The target is bovine interleukin-2: APTSSSTGNTMKEVKSLLLDLQLLLEKVKNPENLKLSRMHTFDFYVPKVNATELKHLKCLLEELKLLEEVLNLAPSKNLNPREIKDSMDNIKRIVLELQGSETRFTCEYDDATVNAVEFLNKWITFCQSIYSTMT

The starting binder is a nanobody, numbered sequentially along its chain: EVQLVESGGGLVKPGGSLRLSCAASGFTFSKSHFFWFRQAPGKEREFVSAIFITGGTFYADSVKGRFTISRDNAKNSLYLQMNSLRAEDTAVYYCVTFVRSGGTLDKYWGQGTLVTVSS

Predicted structure:
Amino acid sequence: APTSSSTGNTMKEVKSLLLDLQLLLEKVKNPENLKLSRMHTFDFYVPKVNATELKHLKCLLEELKLLEEVLNLAPSKNLNPREIKDSMDNIKRIVLELQGSETRFTCEYDDATVNAVEFLNKWITFCQSIYSTMT
Amino acid sequence: EVQLVESGGGLVKPGGSLRLSCAASGFTFSKSHFFWFRQAPGKEREFVSAIFITGGTFYADSVKGRFTISRDNAKNSLYLQMNSLRAEDTAVYYCVTFVRSGGTLDKYWGQGTLVTVSS
């Protein structure tokens, strides 16, 4: 089996995740997505993170289950069901690869919620912070 | 233990009304979004309506203006008021939510309640 823990491989995967989240954000922000704009009040919990560590990416996976459901309720011209599935599958694959063997971590969340745009922005910022600590 | 129990289904003539209820237990009701889905014989499950934690609502185009979703956080209950019912509304209706437990967010379905719209 290949040796794990190469910083170069981890940085590459974090950058790939960051780019995928940014692409998804741009599609969610598209003002021509009328049905999605009506979902702007849909609420997502944001995890409490005290340190910039890869283990918190598990919390993104859990909220992605809800995001995927929400996006599929109101597919748009610019984000059809196939694109939603492909995007989610790729993000899930990258997060699972980055998690490693950490299995006892429990995600904690703030009581306040944010909309989908804010949710994606917070995860993008988190990934940027992780990438920064690796450089 | 998470439980979702639907009730209020039955036989009704076209143009009639029904009110579905979903009694929830085993989790913090007020911190969850709720959904109604339905499944007609021989068809895939279909989104009907959603109500968010903050009370925002969303409806499938096919039911907008006829159905009203609501929630009562004090009674841990979700409702679907169905007016102007049509034959194509005939389906098993499911209450659905996501519950966070132990850091894991899982999807739960009720048992369903049958609505039949027939003359």
């Amino acid at each position: 089996a290949p040796t794990s823990s190469s910083t170069g491989n981890t940085m590459k995967e974090v950058k790939s995740l960051l780019l995928d989240l940014q692409l998804l954000l741009e599609k969610v922000k598209n003002p021509e997505n009328l049905k999605l704009s009506r979902m702007h009040t849909f609420d997502f919990y944001v995890p409490k993170v005290n340190a910039t560590e890869l283990k918190h990416l598990k919390c993104l996976l859990e909220e992605l289950k809800l995001l995927e459901e929400v996006l599929n309720l109101a597919p748009s011209k610019n984000l059809n069901p196939r694109e939603i599935k492909d995007s989610m599958d790729n993000i899930k694959r990258i997060v699972l690869e980055l998690q490693g063997s950490e299995t006892r971590f429990t995600c904690e969340y703030d009581d306040a919620t944010v909309n989908a745009v804010e949710f994606l922005n917070k995860w993008i910022t988190f990934c940027q912070s992780i990438y920064s600590t690796m450089t | 233990e998470v439980q979702l129990v639907e009730s209020g289904g039955g036989l009704v003539k076209p143009g009639g009304s029904l009110r579905l209820s979903c009694a929830a237990s085993g989790f913090t009701f007020s911190k969850s979004h709720f959904f109604w889905f339905r499944q007609a014989p021989g068809k895939e499950r279909e989104f009907v309506s959603a109500i968010f934690i903050t009370g925002g609502t969303f409806y499938a185009d096919s039911v907008k203006g006829r159905f009203t979703i609501s929630r009562d956080n004090a009674k841990n209950s979700l409702y679907l008021q169905m007016n102007s019912l049509r034959a194509e509304d005939t389906a098993v209706y499911y209450c659905v939510t996501f519950v966070r437990s132990g850091g894991t967010l899982d999807k739960y379905w009720g048992q369903g309640t049958l609505v039949t719209v027939s003359s």

All structures and outcomes here are computed rather than measured, with each effect on binding judged from how the interface scores in a predicted complex.

Our first mutant makes two swaps in the binder, H33→F in CDR1 and L105→D in CDR3, and predicted binding is sharply reduced. In the starting design, H33 hydrogen-bonds to the backbone of target D43, while L105 rests against target E62. The mutant cannot be placed reliably, so we can only infer the cause: phenylalanine cannot make that bond, and aspartate would put one negative charge beside another. The starting design remains the parent sequence.

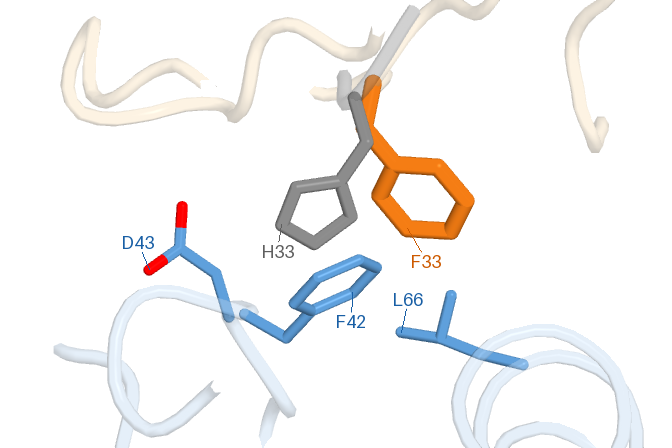
H33→F is shown near target F42, D43 and L66, with the old side chain gray, the new one orange and target residues blue. Throughout, dashed lines are the polar contacts of just the one model drawn; the description keeps to bonds found in a majority of the models.

Next, F58→Y in CDR2 and R100→H in CDR3 together come out ahead in the prediction. The tyrosine keeps the old ring's contacts with target R38, L73 and A74, but leaves M39. Histidine lies against target Y45 and Y109 as arginine did, with a hydrogen bond to E63 replacing the salt bridge. These contacts do not readily explain the gain or say which swap matters. Both enter the parent sequence.

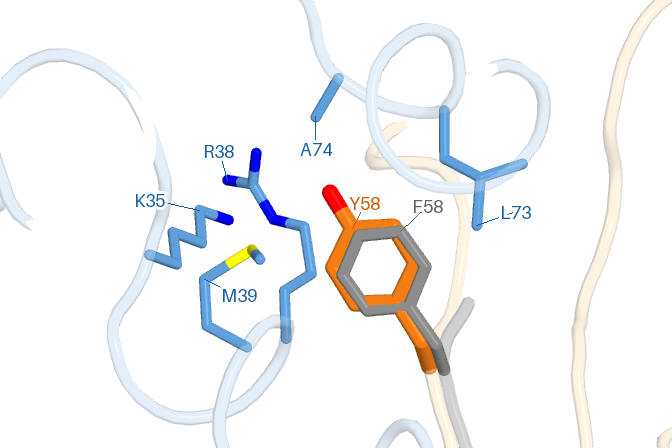
F58→Y is shown with target K35, R38, M39, L73 and A74.

With H33→N and the CDR2 swap T54→G, predicted binding is essentially unchanged. Asparagine preserves the hydrogen bond to the backbone of target D43, but loses histidine's packing against D43 and L66. Glycine gives up threonine's side chain, while the binder backbone at 53 and 54 hydrogen-bonds to that same aspartate. Losses and gains may simply balance, and we keep the parent sequence.

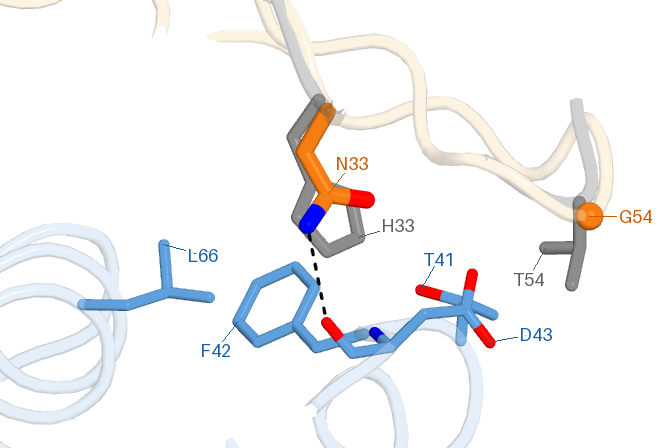
H33→N and T54→G appear beside target T41, F42, D43 and L66.

Pair T54→G with its neighbour F52→G, and the mutant ranks higher. Binder F52 lay against target T41 and F42, whereas glycine only grazes T41, and position 54 loses its hold on target D43. Yet binder H33, F35 and A50 all gain contact with target F42. Removing bulk from CDR2 may let the surrounding surface settle around that aromatic ring. We carry both glycines forward.

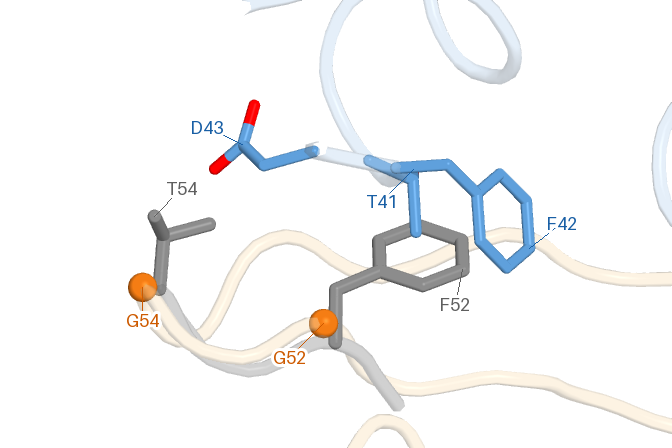
F52→G and T54→G are drawn with target T41, F42 and D43.

Now Y58→F and H100→R restore two original residues, and predicted binding is reduced. In the current parent sequence, Y58 hydrogen-bonds to target R38 and touches S37, T41 and L73. Phenylalanine, lacking the hydroxyl, sits against target M39, L73 and A74, and the backbone bond from binder T57 to target T41 disappears. Arginine forms salt bridges with target E62 and E63 but leaves Y45, so added charge pairs need not mean a better design. Neither swap is kept.

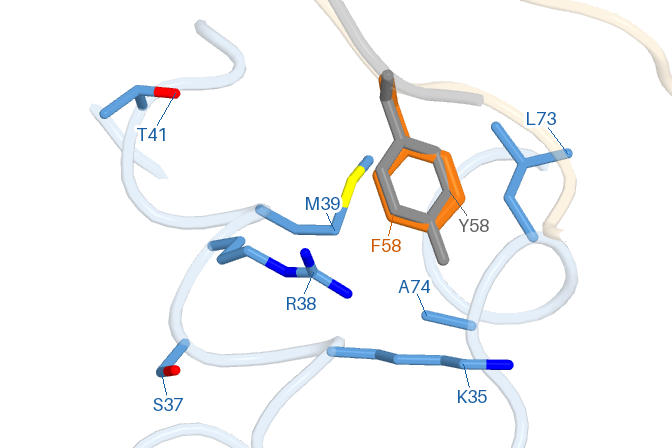
Y58→F is shown among target K35, S37, R38, M39, T41, L73 and A74.

The mutant with G56→L in CDR2 and H100→F falls far behind in the prediction. Leucine reaches target H40 and T41, where glycine made only a glancing contact with T41. Phenylalanine retains histidine's contacts with target Y45 and Y109, but cannot hydrogen-bond to E63. The cost could lie in that missing bond, in the loss of glycine's backbone freedom, or in both. The parent sequence stands.

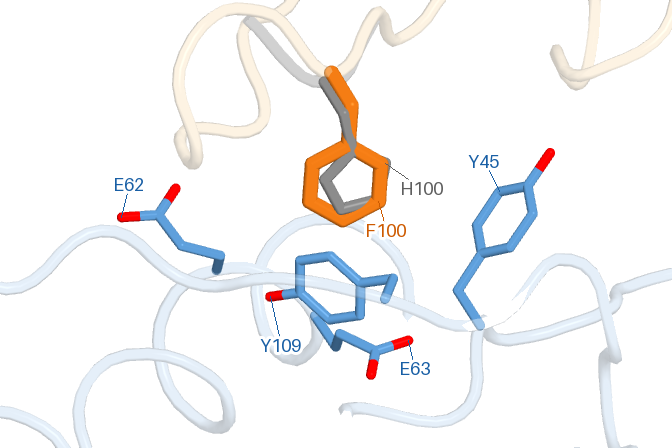
H100→F appears with target Y45, E62, E63 and Y109.

Combining H100→F with T104→K, also in CDR3, gives a mutant that ranks lower. This time the phenyl ring leaves target Y45 and lies against E62, E63 and Y109, again without the hydrogen bond. Lysine touches target E62 just as threonine did, forming no salt bridge. A nonpolar ring probably suits these acidic neighbours poorly, though we cannot separate the two swaps. We drop both.

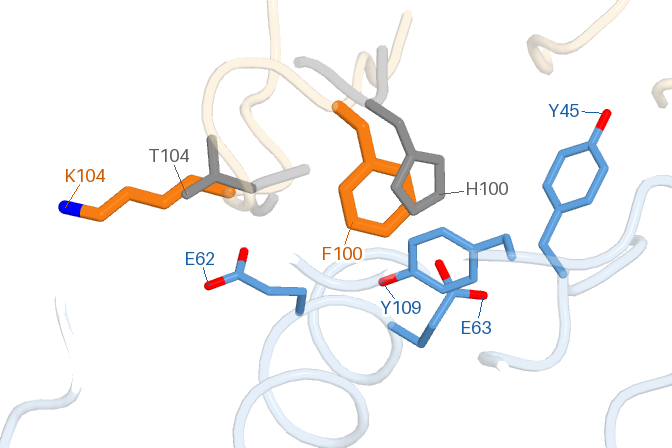
H100→F and T104→K are shown near target Y45, E62, E63 and Y109.

When H100→N comes with another CDR3 swap, K107→Y, predicted binding is greatly reduced. In the parent sequence, H100 sits against target Y45 and Y109, and K107 forms a salt bridge with target E69. Asparagine has no ring and tyrosine no positive charge, so both interactions may suffer, but the modelled complex is too uncertain to tell. The parent sequence stays as it is.

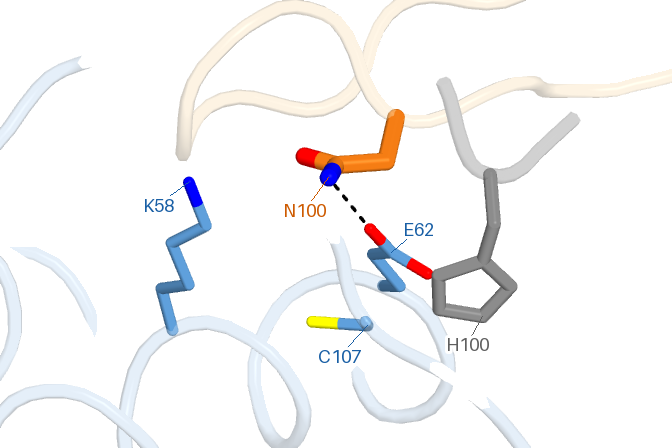
H100→N is shown with target K58, E62 and C107, with the old binder superimposed on the new pose.

Y58→E together with F98→A in CDR3 ranks far lower. Glutamate looks well matched, trading tyrosine's hydrogen bond to target R38 for salt bridges with K35 and R38, although it loses L73. Alanine, however, has no lasting contact where F98 covered target K65, L66 and E69. Binder F35 also loses target E69 and L73. The lost packing along this helix plausibly outweighs the new charge pairs, and neither swap survives.

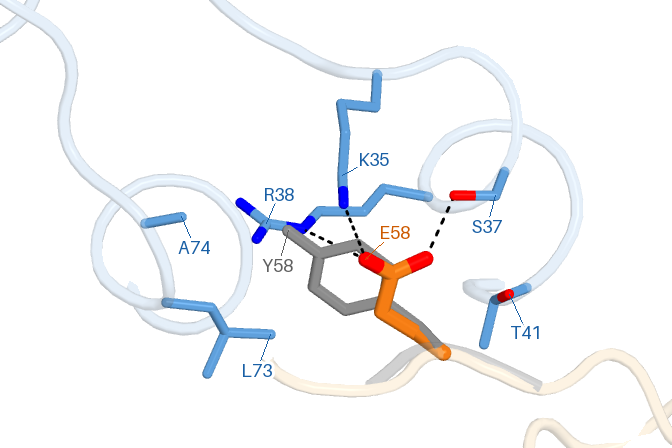
Y58→E is drawn beside target K35, S37, R38, T41, L73 and A74.

The pair H100→R and L105→D comes out behind in the prediction. Arginine keeps target Y45 and Y109 and forms a salt bridge with E63. Leucine lay against target E62 and E63, with backbone hydrogen bonds to E62 and K65, but aspartate merely brushes K65. Binder K31 also loses its bonds to target Y45 and D111. Repulsion between the aspartate and the target's glutamates is a likely contributor. We retain the parent sequence.

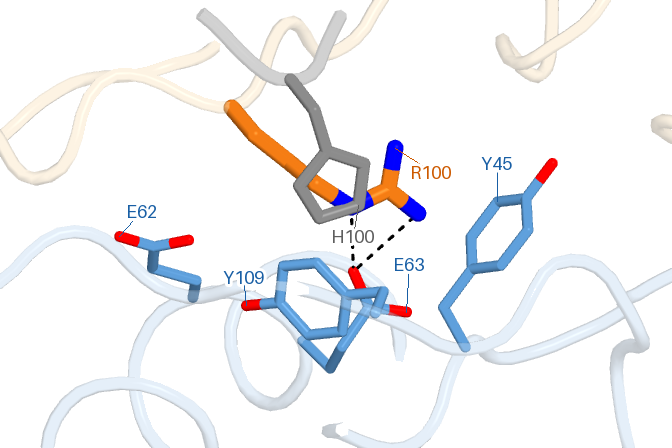
H100→R appears among target Y45, E62, E63 and Y109.

Predicted binding is improved by H33→N with the CDR3 swap S101→R. Asparagine keeps histidine's contact with target F42 and its bond to the D43 backbone, while shedding the packing against D43 and L66. The binder backbone at I53 and G54 now bonds to target D43 too. Position 101 has no stable target contact as either serine or arginine. A smaller residue at 33 may let CDR2 approach, but H33→N brought no gain in its earlier pairing, so the credit is uncertain. Both swaps join the parent sequence.

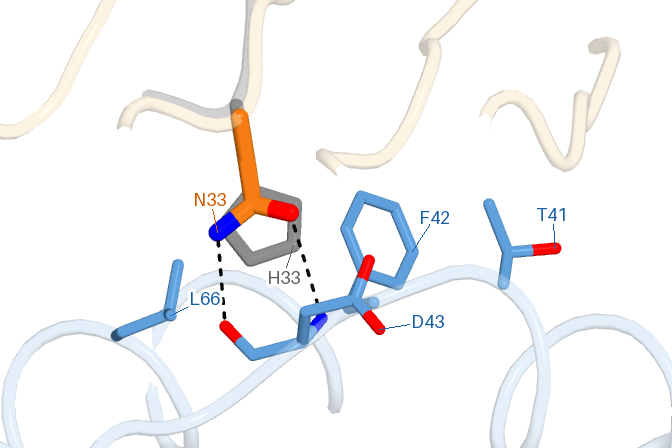
H33→N is shown with target T41, F42, D43 and L66.

On this background, Y58→F and H100→R leave predicted binding about the same. Phenylalanine loses the hydrogen bond to target R38, but this time stays against R38, T41 and L73. Arginine leaves target Y45 while forming a salt bridge with E63 and a hydrogen bond to Y109, and binder D106 pairs with target K65. These compensations may explain why a previously costly pair is now tolerated. The parent sequence keeps Y58 and H100.

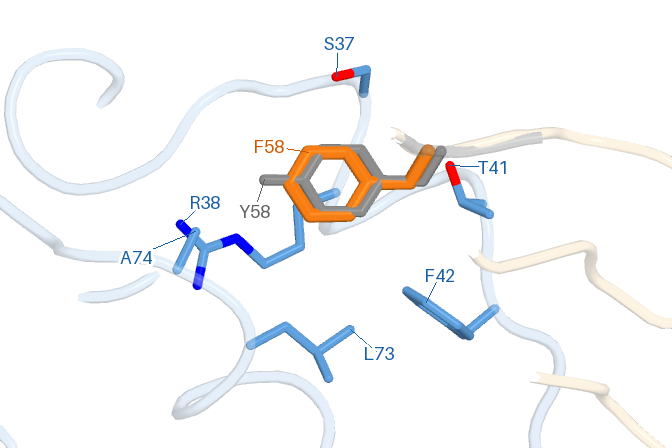
Y58→F is drawn near target S37, R38, T41, F42, L73 and A74.

The mutant carrying I53→N in CDR2 and F98→Y comes out roughly level in the prediction. Asparagine maintains isoleucine's contacts with target D43 and replaces its packing against Y45 with a hydrogen bond. Tyrosine covers target K65, L66 and E69 as phenylalanine did, adding a hydrogen bond to E69. Meanwhile, binder G54 loses its bond to target D43 and binder H100 leaves target Y45, perhaps offsetting the gains. Neither swap is adopted.

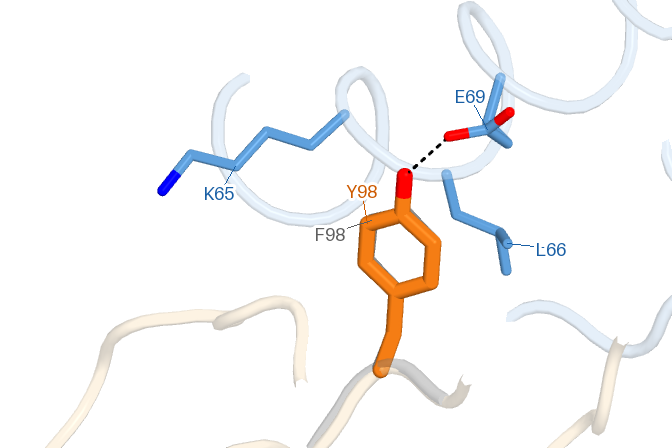
F98→Y appears beside target K65, L66 and E69.

With T104→R and L105→I, the design ranks lower. Arginine touches target E62 as threonine did, without a salt bridge. Isoleucine preserves leucine's backbone bonds and its contact with target E62, but leans on K65 in place of E63. These modest changes explain little. Farther away, binder T57 and Y58 lose target T41, and Y58 also loses target L73, suggesting a shift in how the binder sits. Both swaps are set aside.

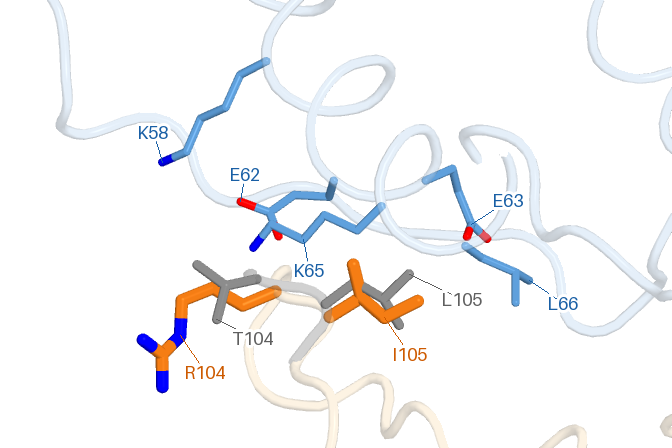
T104→R and L105→I are shown with target K58, E62, E63, K65 and L66.

The best design overall therefore carries H33→N, F52→G, T54→G, F58→Y, R100→H and S101→R. It ranks far higher than the start, and its interface is predicted with confidence.

Its sequence is: EVQLVESGGGLVKPGGSLRLSCAASGFTFSKSNFFWFRQAPGKEREFVSAIGIGGGTYYADSVKGRFTISRDNAKNSLYLQMNSLRAEDTAVYYCVTFVHRGGTLDKYWGQGTLVTVSS

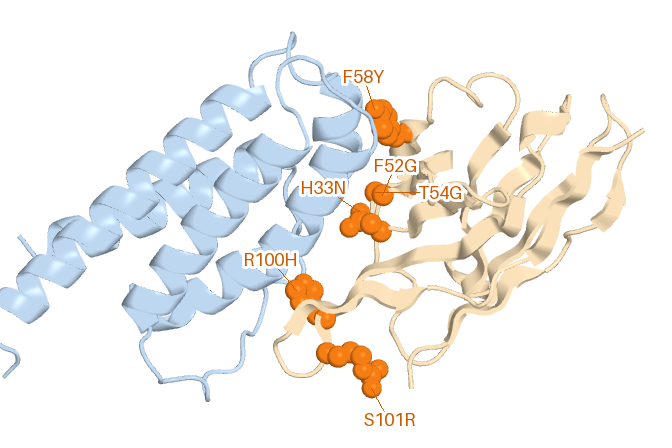
The whole final complex is shown with the target pale blue, the binder pale orange and the side chains that differ from the start as orange spheres.

So what does this target want from a binder? Because the swaps came in pairs, preferences at single positions are inferences. The predictions favor a hydrophobic centre, with binder F35, F47, A50 and an aromatic ring at 98 collectively covering target F42, L66 and L73. Beside it, they favor a hydrogen-bonding side chain at binder 33, asparagine or histidine, and glycines at 52 and 54, with the CDR2 backbone bonding to target T41 and D43.

Around that centre, the predictions favor an aromatic residue at binder 58 against target R38 and L73, and histidine at binder 100, which both touches the target's tyrosines and bonds to its E63. Phenylalanine with arginine matches tyrosine with histidine at these positions in only one background. Leucine at binder 105 lies against the acidic patch around target E62, while binder K31, D61 and K107 pair with target D111, K35 and E69, respectively.

The predictions disfavor designs with phenylalanine at binder 33 or 100, aspartate at 105, leucine at 56, or the loss of the ring at 98 or the charge at 107. Those with a positive residue at 104 also fall behind, and extra salt bridges appear to be a poor exchange for aromatic packing.